Researcher: The target is a DUF4440 domain-containing protein from Bacillales, and the binder is an 88-residue minibinder.

Target sequence: MEESCIYEYEEKLRQAMVEGNVESLDNLISDNLTFVSPFGQIVTKEDDLNSHRLGIVNITDIEFINQKVISLEDGAVTITKARVQATVAGKQREDEMYYTRVWQKQKNGVQVISGHSSFVQE

Starting binder: MTPEEKRRALREFKRISREIKDNGNLSNEEKMQRAAELFVRLSPDEKAAKKFAEKLLRKAKALGVKSPKLFVQLLLAYFYFIFGVDLQ

This is the structural model for those sequences.
């Protein structure tokens, strides 16, 4: 899969998260999503969408610092270092995160099927 | 509360919340309520924790969200982001 295509989907995901756009997230995320949170917990698609609907953690900005794309036949693995700003219960935070995402080609686009996020330790 | 006391509270929250989630005698709603009560009891600021947990319970009910796993995840995020507890 072409790298330029994957960078566009990563940008769509970035925008959807910052906007809290549940409809866009629903389109970008596979119904079979298995994602691992930075707290070591498995997150399903419904859990992820519901976290945005609940609105408890409001992402206010995401800056992609750097990205690596590993192309697969019908997908890609991305490793994205990002600076993330969020408001949690009225308090602002900024953290650097690593995201590994597995993107898979579908009939009508590309979706995240798996991933893992962690806090940058360095 | 000291950083070490906060870390111990987080570890205790993780341990007991797992027991709550694994308790087959509890409905999902009962699991969420017990997790909220535990969260408040272990928090450095019980007043703030109670306000947050009650808001989260109310929103979950309004949206029909009955996931103890997600509920605990959001309480853990509050521990990390608001109370400043390191994940180790």
């Amino acid at each position: 899969m072409e790298e330029s295509c994957i960078y566009e989907y990563e940008e769509k995901l970035r925008q959807a998260m910052v906007e809290g756009n549940v409809e866009s997230l629903d389109n970008l995320i596979s119904d079979n999503l298995t994602f691992v949170s930075p707290f070591g917990q498995i997150v399903t698609k419904e859990d992820d969408l519901n976290s945005h609907r609940l609105g408890i953690v409001n992402i206010t900005d995401i800056e992609f610092i750097n990205q690596k794309v590993i192309s697969l036949e019908d997908g890609a693995v991305t490793i994205t270092k990002a600076r993330v700003q969020a408001t949690v219960a009225g308090k602002q935070r900024e953290d650097e995160m690593y995201y590994t995402r597995v993107w898979q080609k579908q009939k009508n686009g590309v979706q995240v099927i798996s991933g893992h996020s962690s806090f940058v330790q360095e | 509360m000291t950083p070490e006391e906060k870390r111990r509270a987080l570890r205790e929250f993780k341990r007991i919340s797992r027991e709550i989630k694994d308790n087959g005698n509890l409905s999902n709603e009962e699991k969420m309520q017990r997790a909220a009560e535990l969260f408040v009891r272990l928090s450095p600021d019980e007043k703030a924790a109670k306000k947050f947990a009650e808001k989260l319970l109310r929103k979950a009910k309004a949206l029909g969200v009955k996931s103890p796993k997600l509920f605990v995840q959001l309480l853990l995020a509050y521990f990390y982001f608001i109370f400043g507890v390191d994940l180790q």

What is the site like?

Modeller: It combines hydrophobic target residues, including F39, L54, I56, V88 and F119, with polar ones such as D47, N50 and R93. The binder covers it mainly with helices 3 and 4 and nearby loops. All structures and outcomes here are model predictions, untested by experiment.

Researcher: The best binder so far is our reference. What does L10F do? Binder L10, in helix 1, has no lasting target contact.

Modeller: Computed binding goes up, and this mutant becomes the reference. The ring rests against target F39, probably bridging a gap that leucine cannot.

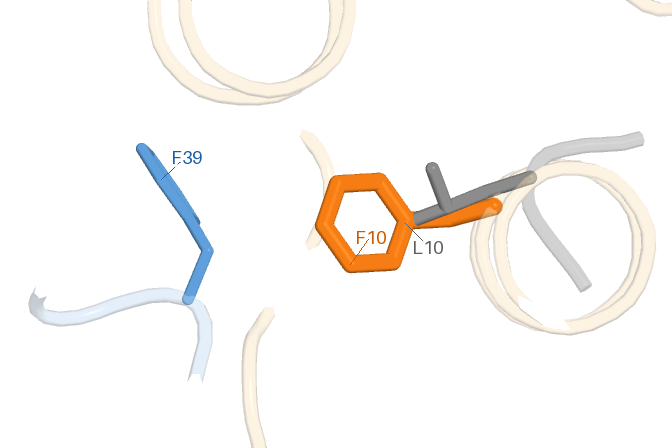
L10F beside target F39, with the old side chain gray, the new one orange and target residues blue. Throughout, dashed lines are the polar contacts of just the one model drawn; the text goes by what most predictions agree on, which may be fewer bonds.

Researcher: And F81Y, in helix 4? The phenylalanine touches target V88, R93 and F119, and its backbone hydrogen-bonds to R93.

Modeller: Predicted affinity is about the same, so F81 stays. Tyrosine adds a hydrogen bond to target D95 but loses F119, possibly an even trade.

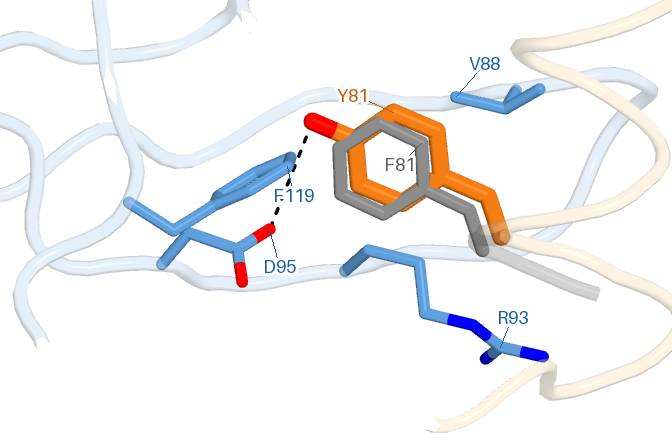
F81Y with target V88, R93, D95 and F119.

Researcher: What about F10V, replacing the ring that meets target F39?

Modeller: That is expected to reduce affinity. Valine makes no steady contact, apparently being too short to reach.

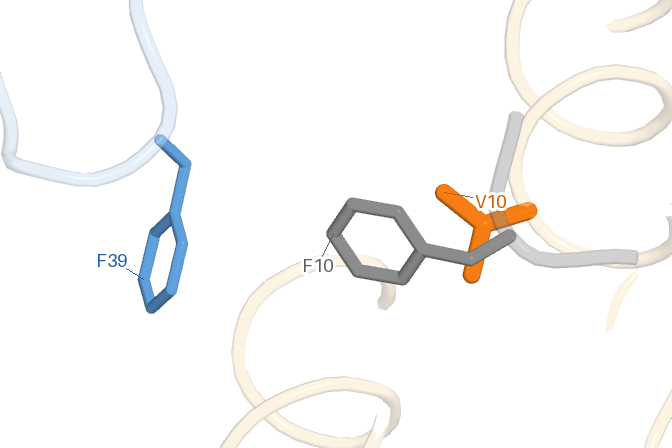
F10V with target F39.

Researcher: Binder A60, in helix 3, only grazes target L54. How does A60L fare?

Modeller: Computed binding holds level, and alanine stays. Leucine lies against target L54, but neighbouring binder residues 59, 63 and 65 each lose a contact, which may cancel the gain.

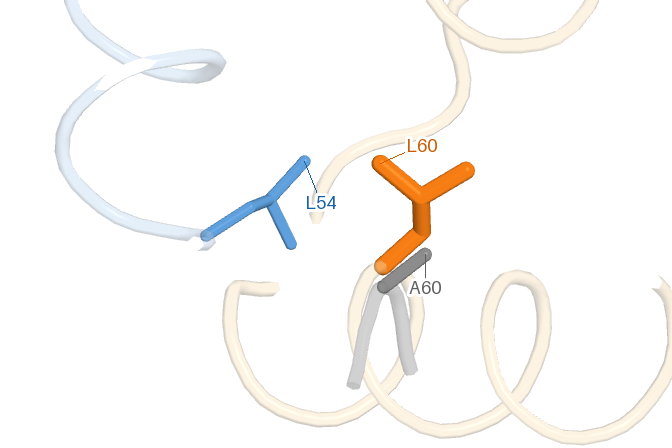
A60L with target L54.

Researcher: In helix 4, binder I82 sits against target V88 and K91. What happens with I82F?

Modeller: Computed binding goes down sharply. The ring keeps only target K91, and binder Q73 loses its hydrogen bond to target S37. A bulky ring may disturb how the helix sits.

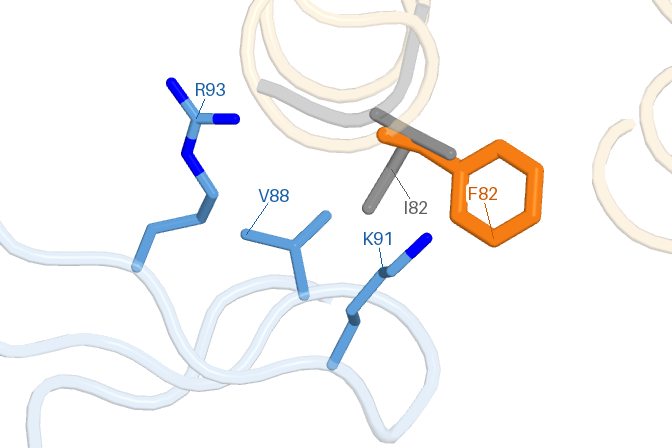
I82F with target V88, K91 and R93.

Researcher: And I82W, at that same contact with target V88 and K91?

Modeller: It is expected to reduce affinity, though less severely. Tryptophan touches target A89 and K91 and hydrogen-bonds to the V88 backbone, perhaps partly offsetting its bulk.

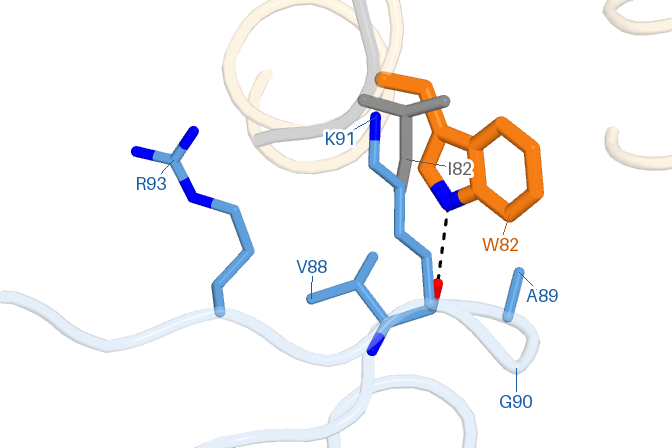
I82W with target V88, A89, G90, K91 and R93.

Researcher: Consider F52L, L74G and Y80I together. In helix 3, F52 touches target I56 and A89. In helix 4, L74 brushes target L54 and V57, while Y80 contacts target F39 and F119 and hydrogen-bonds to D95.

Modeller: Computed binding goes far down. Binder residues 52 and 74 hardly reach the target, and I80 retains only target F39. Smaller side chains probably leave gaps, and glycine may loosen the helix, but no single change can be blamed.

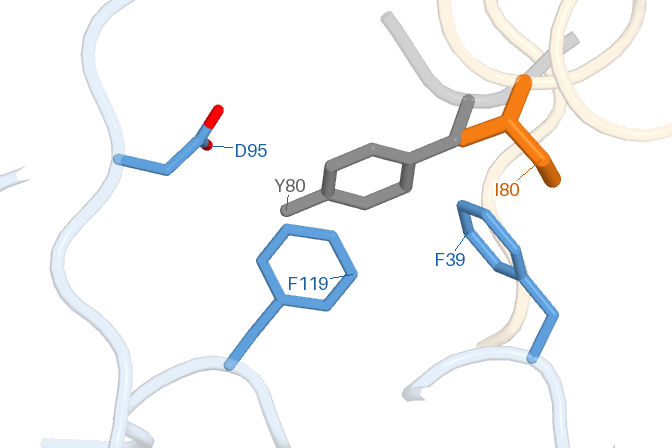
Y80I with target F39, D95 and F119.

Researcher: What of V65L, where the binder's loop leans on target N50?

Modeller: The change should reduce predicted affinity. Leucine still meets target N50, but binder K59 loses its hydrogen bond to the target L54 backbone. The different shape may nudge the adjoining helix.

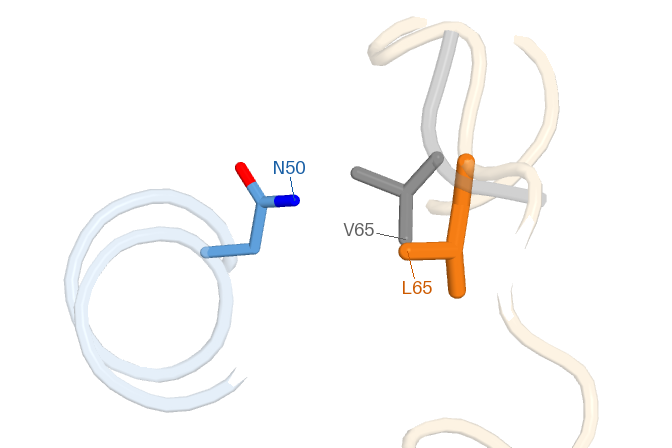
V65L with target N50.

Researcher: How about F81L, replacing the ring against target V88, R93 and F119?

Modeller: Computed binding goes down. Leucine keeps target R93 and F119 but misses V88, suggesting that this hydrophobic contact matters.

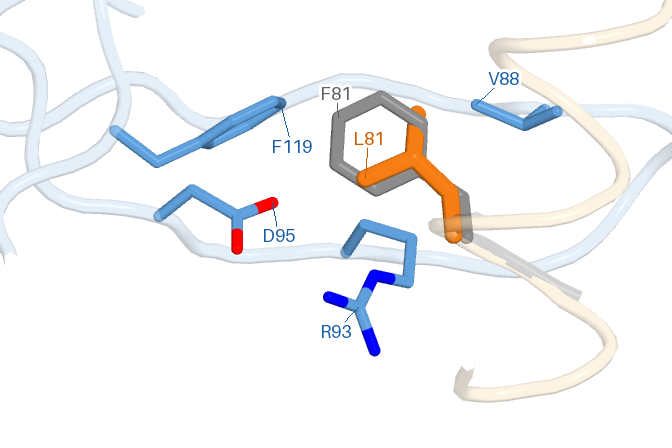
F81L with target V88, R93, D95 and F119.

Researcher: Now L63Q, F81Y and L87W together? L63, in helix 3, touches target R53 and L54; F81 meets target V88, R93 and F119; and loop residue L87 covers target F39 and F119.

Modeller: They are expected to reduce affinity greatly. Glutamine loses target R53, and both new rings miss target F119. Since F81Y alone is neutral, the other changes or the combination are probably responsible.

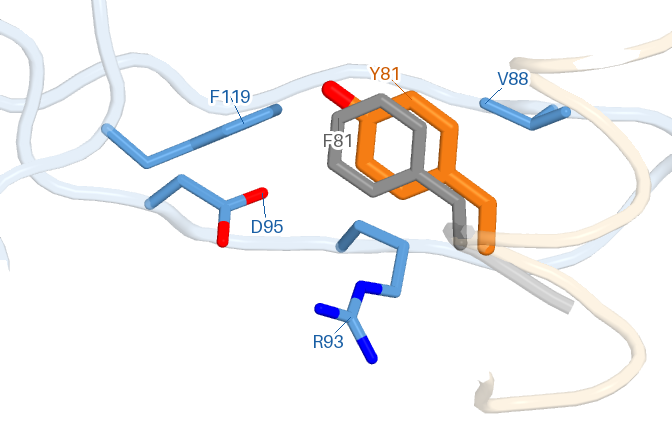
F81Y in the combined mutant, with target V88, R93, D95 and F119.

Researcher: What does I82V do to the isoleucine's contact with target V88 and K91?

Modeller: Computed binding goes up, and I82V joins L10F in the reference. Valine keeps only target K91, but binder L74 now reaches target I56, binder Y78 reaches target V88, and binder K14 hydrogen-bonds to the target F39 backbone. The smaller side chain may let its neighbours settle closer.

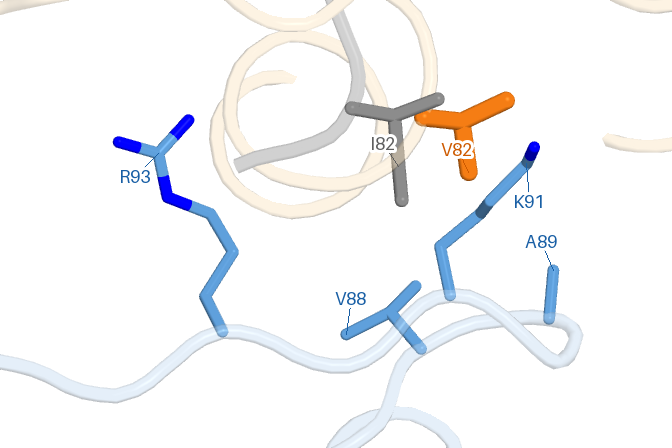
I82V with target V88, A89, K91 and R93.

Researcher: Take L56M, K59L and Y80Q. In helix 3, L56 touches target I56, and K59 contacts target L54 and hydrogen-bonds to its backbone. Y80 now lies against target F39, R93, D95 and F119, hydrogen-bonding to R93 and D95.

Modeller: Computed binding goes down steeply. The binder cannot be placed reliably, so its new contacts are unknown. Losing the tyrosine's network is a plausible cause, though the changes cannot be separated.

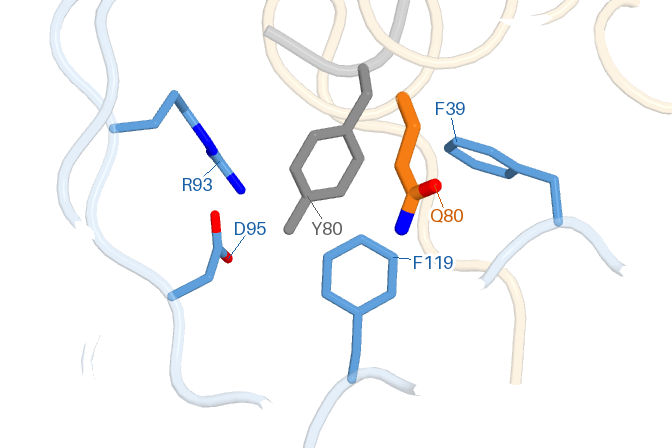
Y80Q with target F39, R93, D95 and F119.

Researcher: And L87A, where leucine covers target F39 and F119?

Modeller: This is expected to reduce affinity. Alanine touches both, but presumably buries less of their rings, and binder K14, Y78 and Y80 each lose a contact.

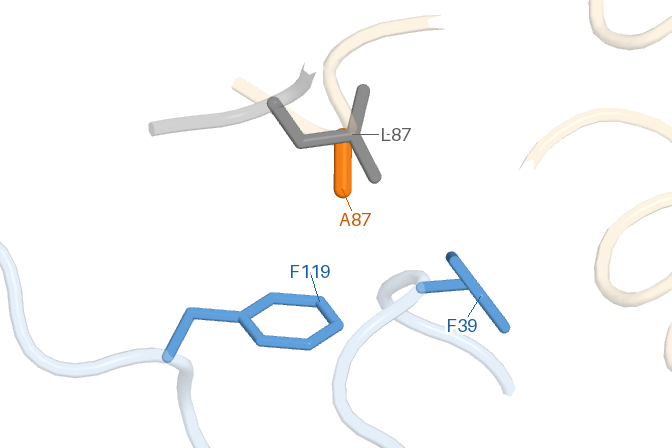
L87A with target F39 and F119.

Researcher: What about L56V, K69E and F81I? L56 touches target I56; K69, in helix 4, now just skims target I42 and D47; and F81 currently contacts target A86, T87, V88, K91 and R93.

Modeller: Together they are expected to enhance affinity, and all three enter the reference. Valine keeps target I56, while isoleucine trades target T87 for Q92 and retains the rest. Binder L74 and A77 gain target V57. Better packing may outweigh placing glutamate near the negative target D47, but no change earns individual credit.

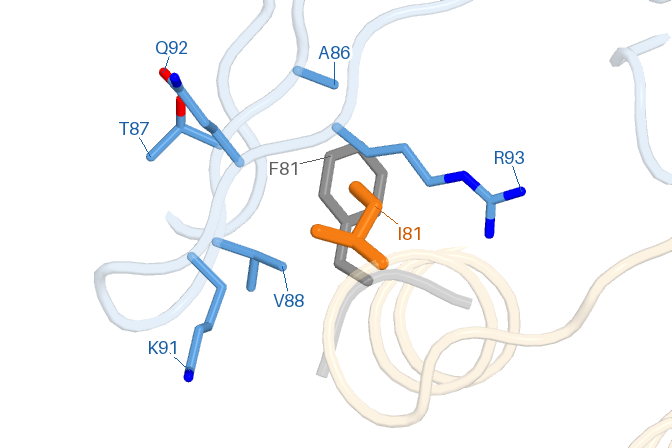
F81I with target A86, T87, V88, K91, Q92 and R93.

Researcher: How do K14F, E69M and L87V fare? K14, in helix 1, hydrogen-bonds to the target F39 backbone, E69 is near target D47, and L87 touches target F39 and F119.

Modeller: Computed binding goes down. Phenylalanine and methionine both meet target Q41, while valine keeps only target F119. Losing those links to target F39 may cost more than relieving the charge repulsion gains.

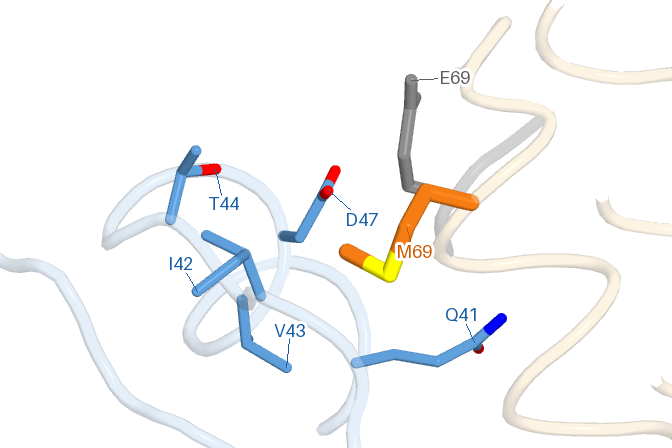
E69M with target Q41, I42, V43, T44 and D47.

Researcher: Binder L74 now rests on target V57. What follows from L74V?

Modeller: Predicted affinity is essentially unchanged, so leucine stays. Valine also reaches target V57, which seems sufficient.

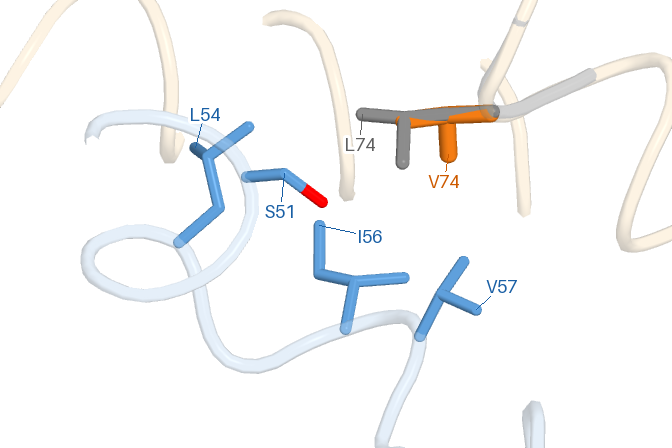
L74V with target S51, L54, I56 and V57.

Researcher: And V65I, at the loop contact with target N50?

Modeller: Computed binding barely moves, and valine stays. Isoleucine keeps target N50 and adds L54 without evident benefit. Unlike leucine, it shares valine's branching next to the backbone, which may explain why it is tolerated.

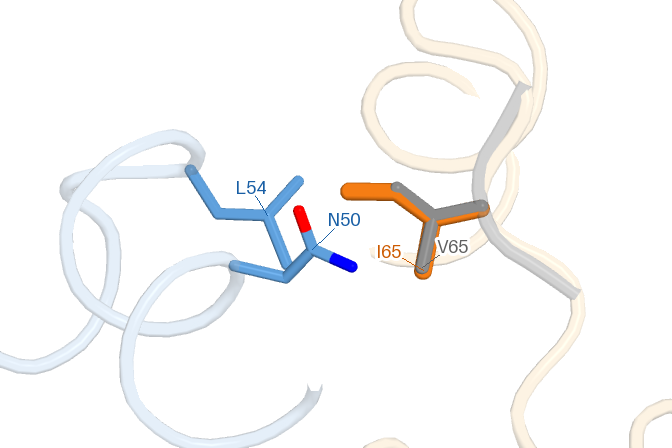
V65I with target N50 and L54.

Researcher: Which design is best overall?

Modeller: The one carrying L10F, L56V, K69E, F81I and I82V. Its computed binding is far better than the start's, and its interface is predicted with confidence.

Final binder: MTPEEKRRAFREFKRISREIKDNGNLSNEEKMQRAAELFVRLSPDEKAAKKFAEKVLRKAKALGVKSPELFVQLLLAYFYIVFGVDLQ

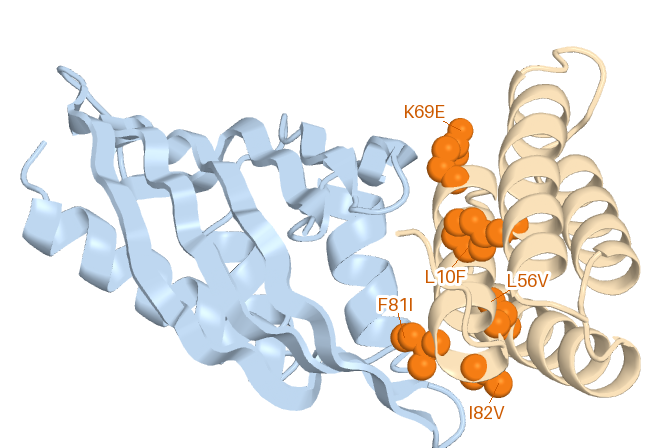
The final complex, with the target pale blue, the binder pale orange and side chains that differ from the start as orange spheres.

Researcher: So what does this target want from a binder?

Modeller: The predictions favor covering target F39 and F119, with an aromatic ring at binder position 10 and leucine at 87; shorter residues fare worse. Binder Y80 appears central, linking that patch to target R93 and D95, although it is only ever replaced alongside other changes.

Near target V88 and K91, they favor a hydrophobic binder residue 81 that reaches V88, and a small valine at 82, where aromatic rings are best avoided. Along target N50 to V57, hydrophobic binder residues 52, 56, 63, 70 and 74 supply the modelled packing, and position 65 prefers valine or isoleucine to leucine. An added contact alone is no assurance of better predicted affinity, especially when neighbouring contacts are lost.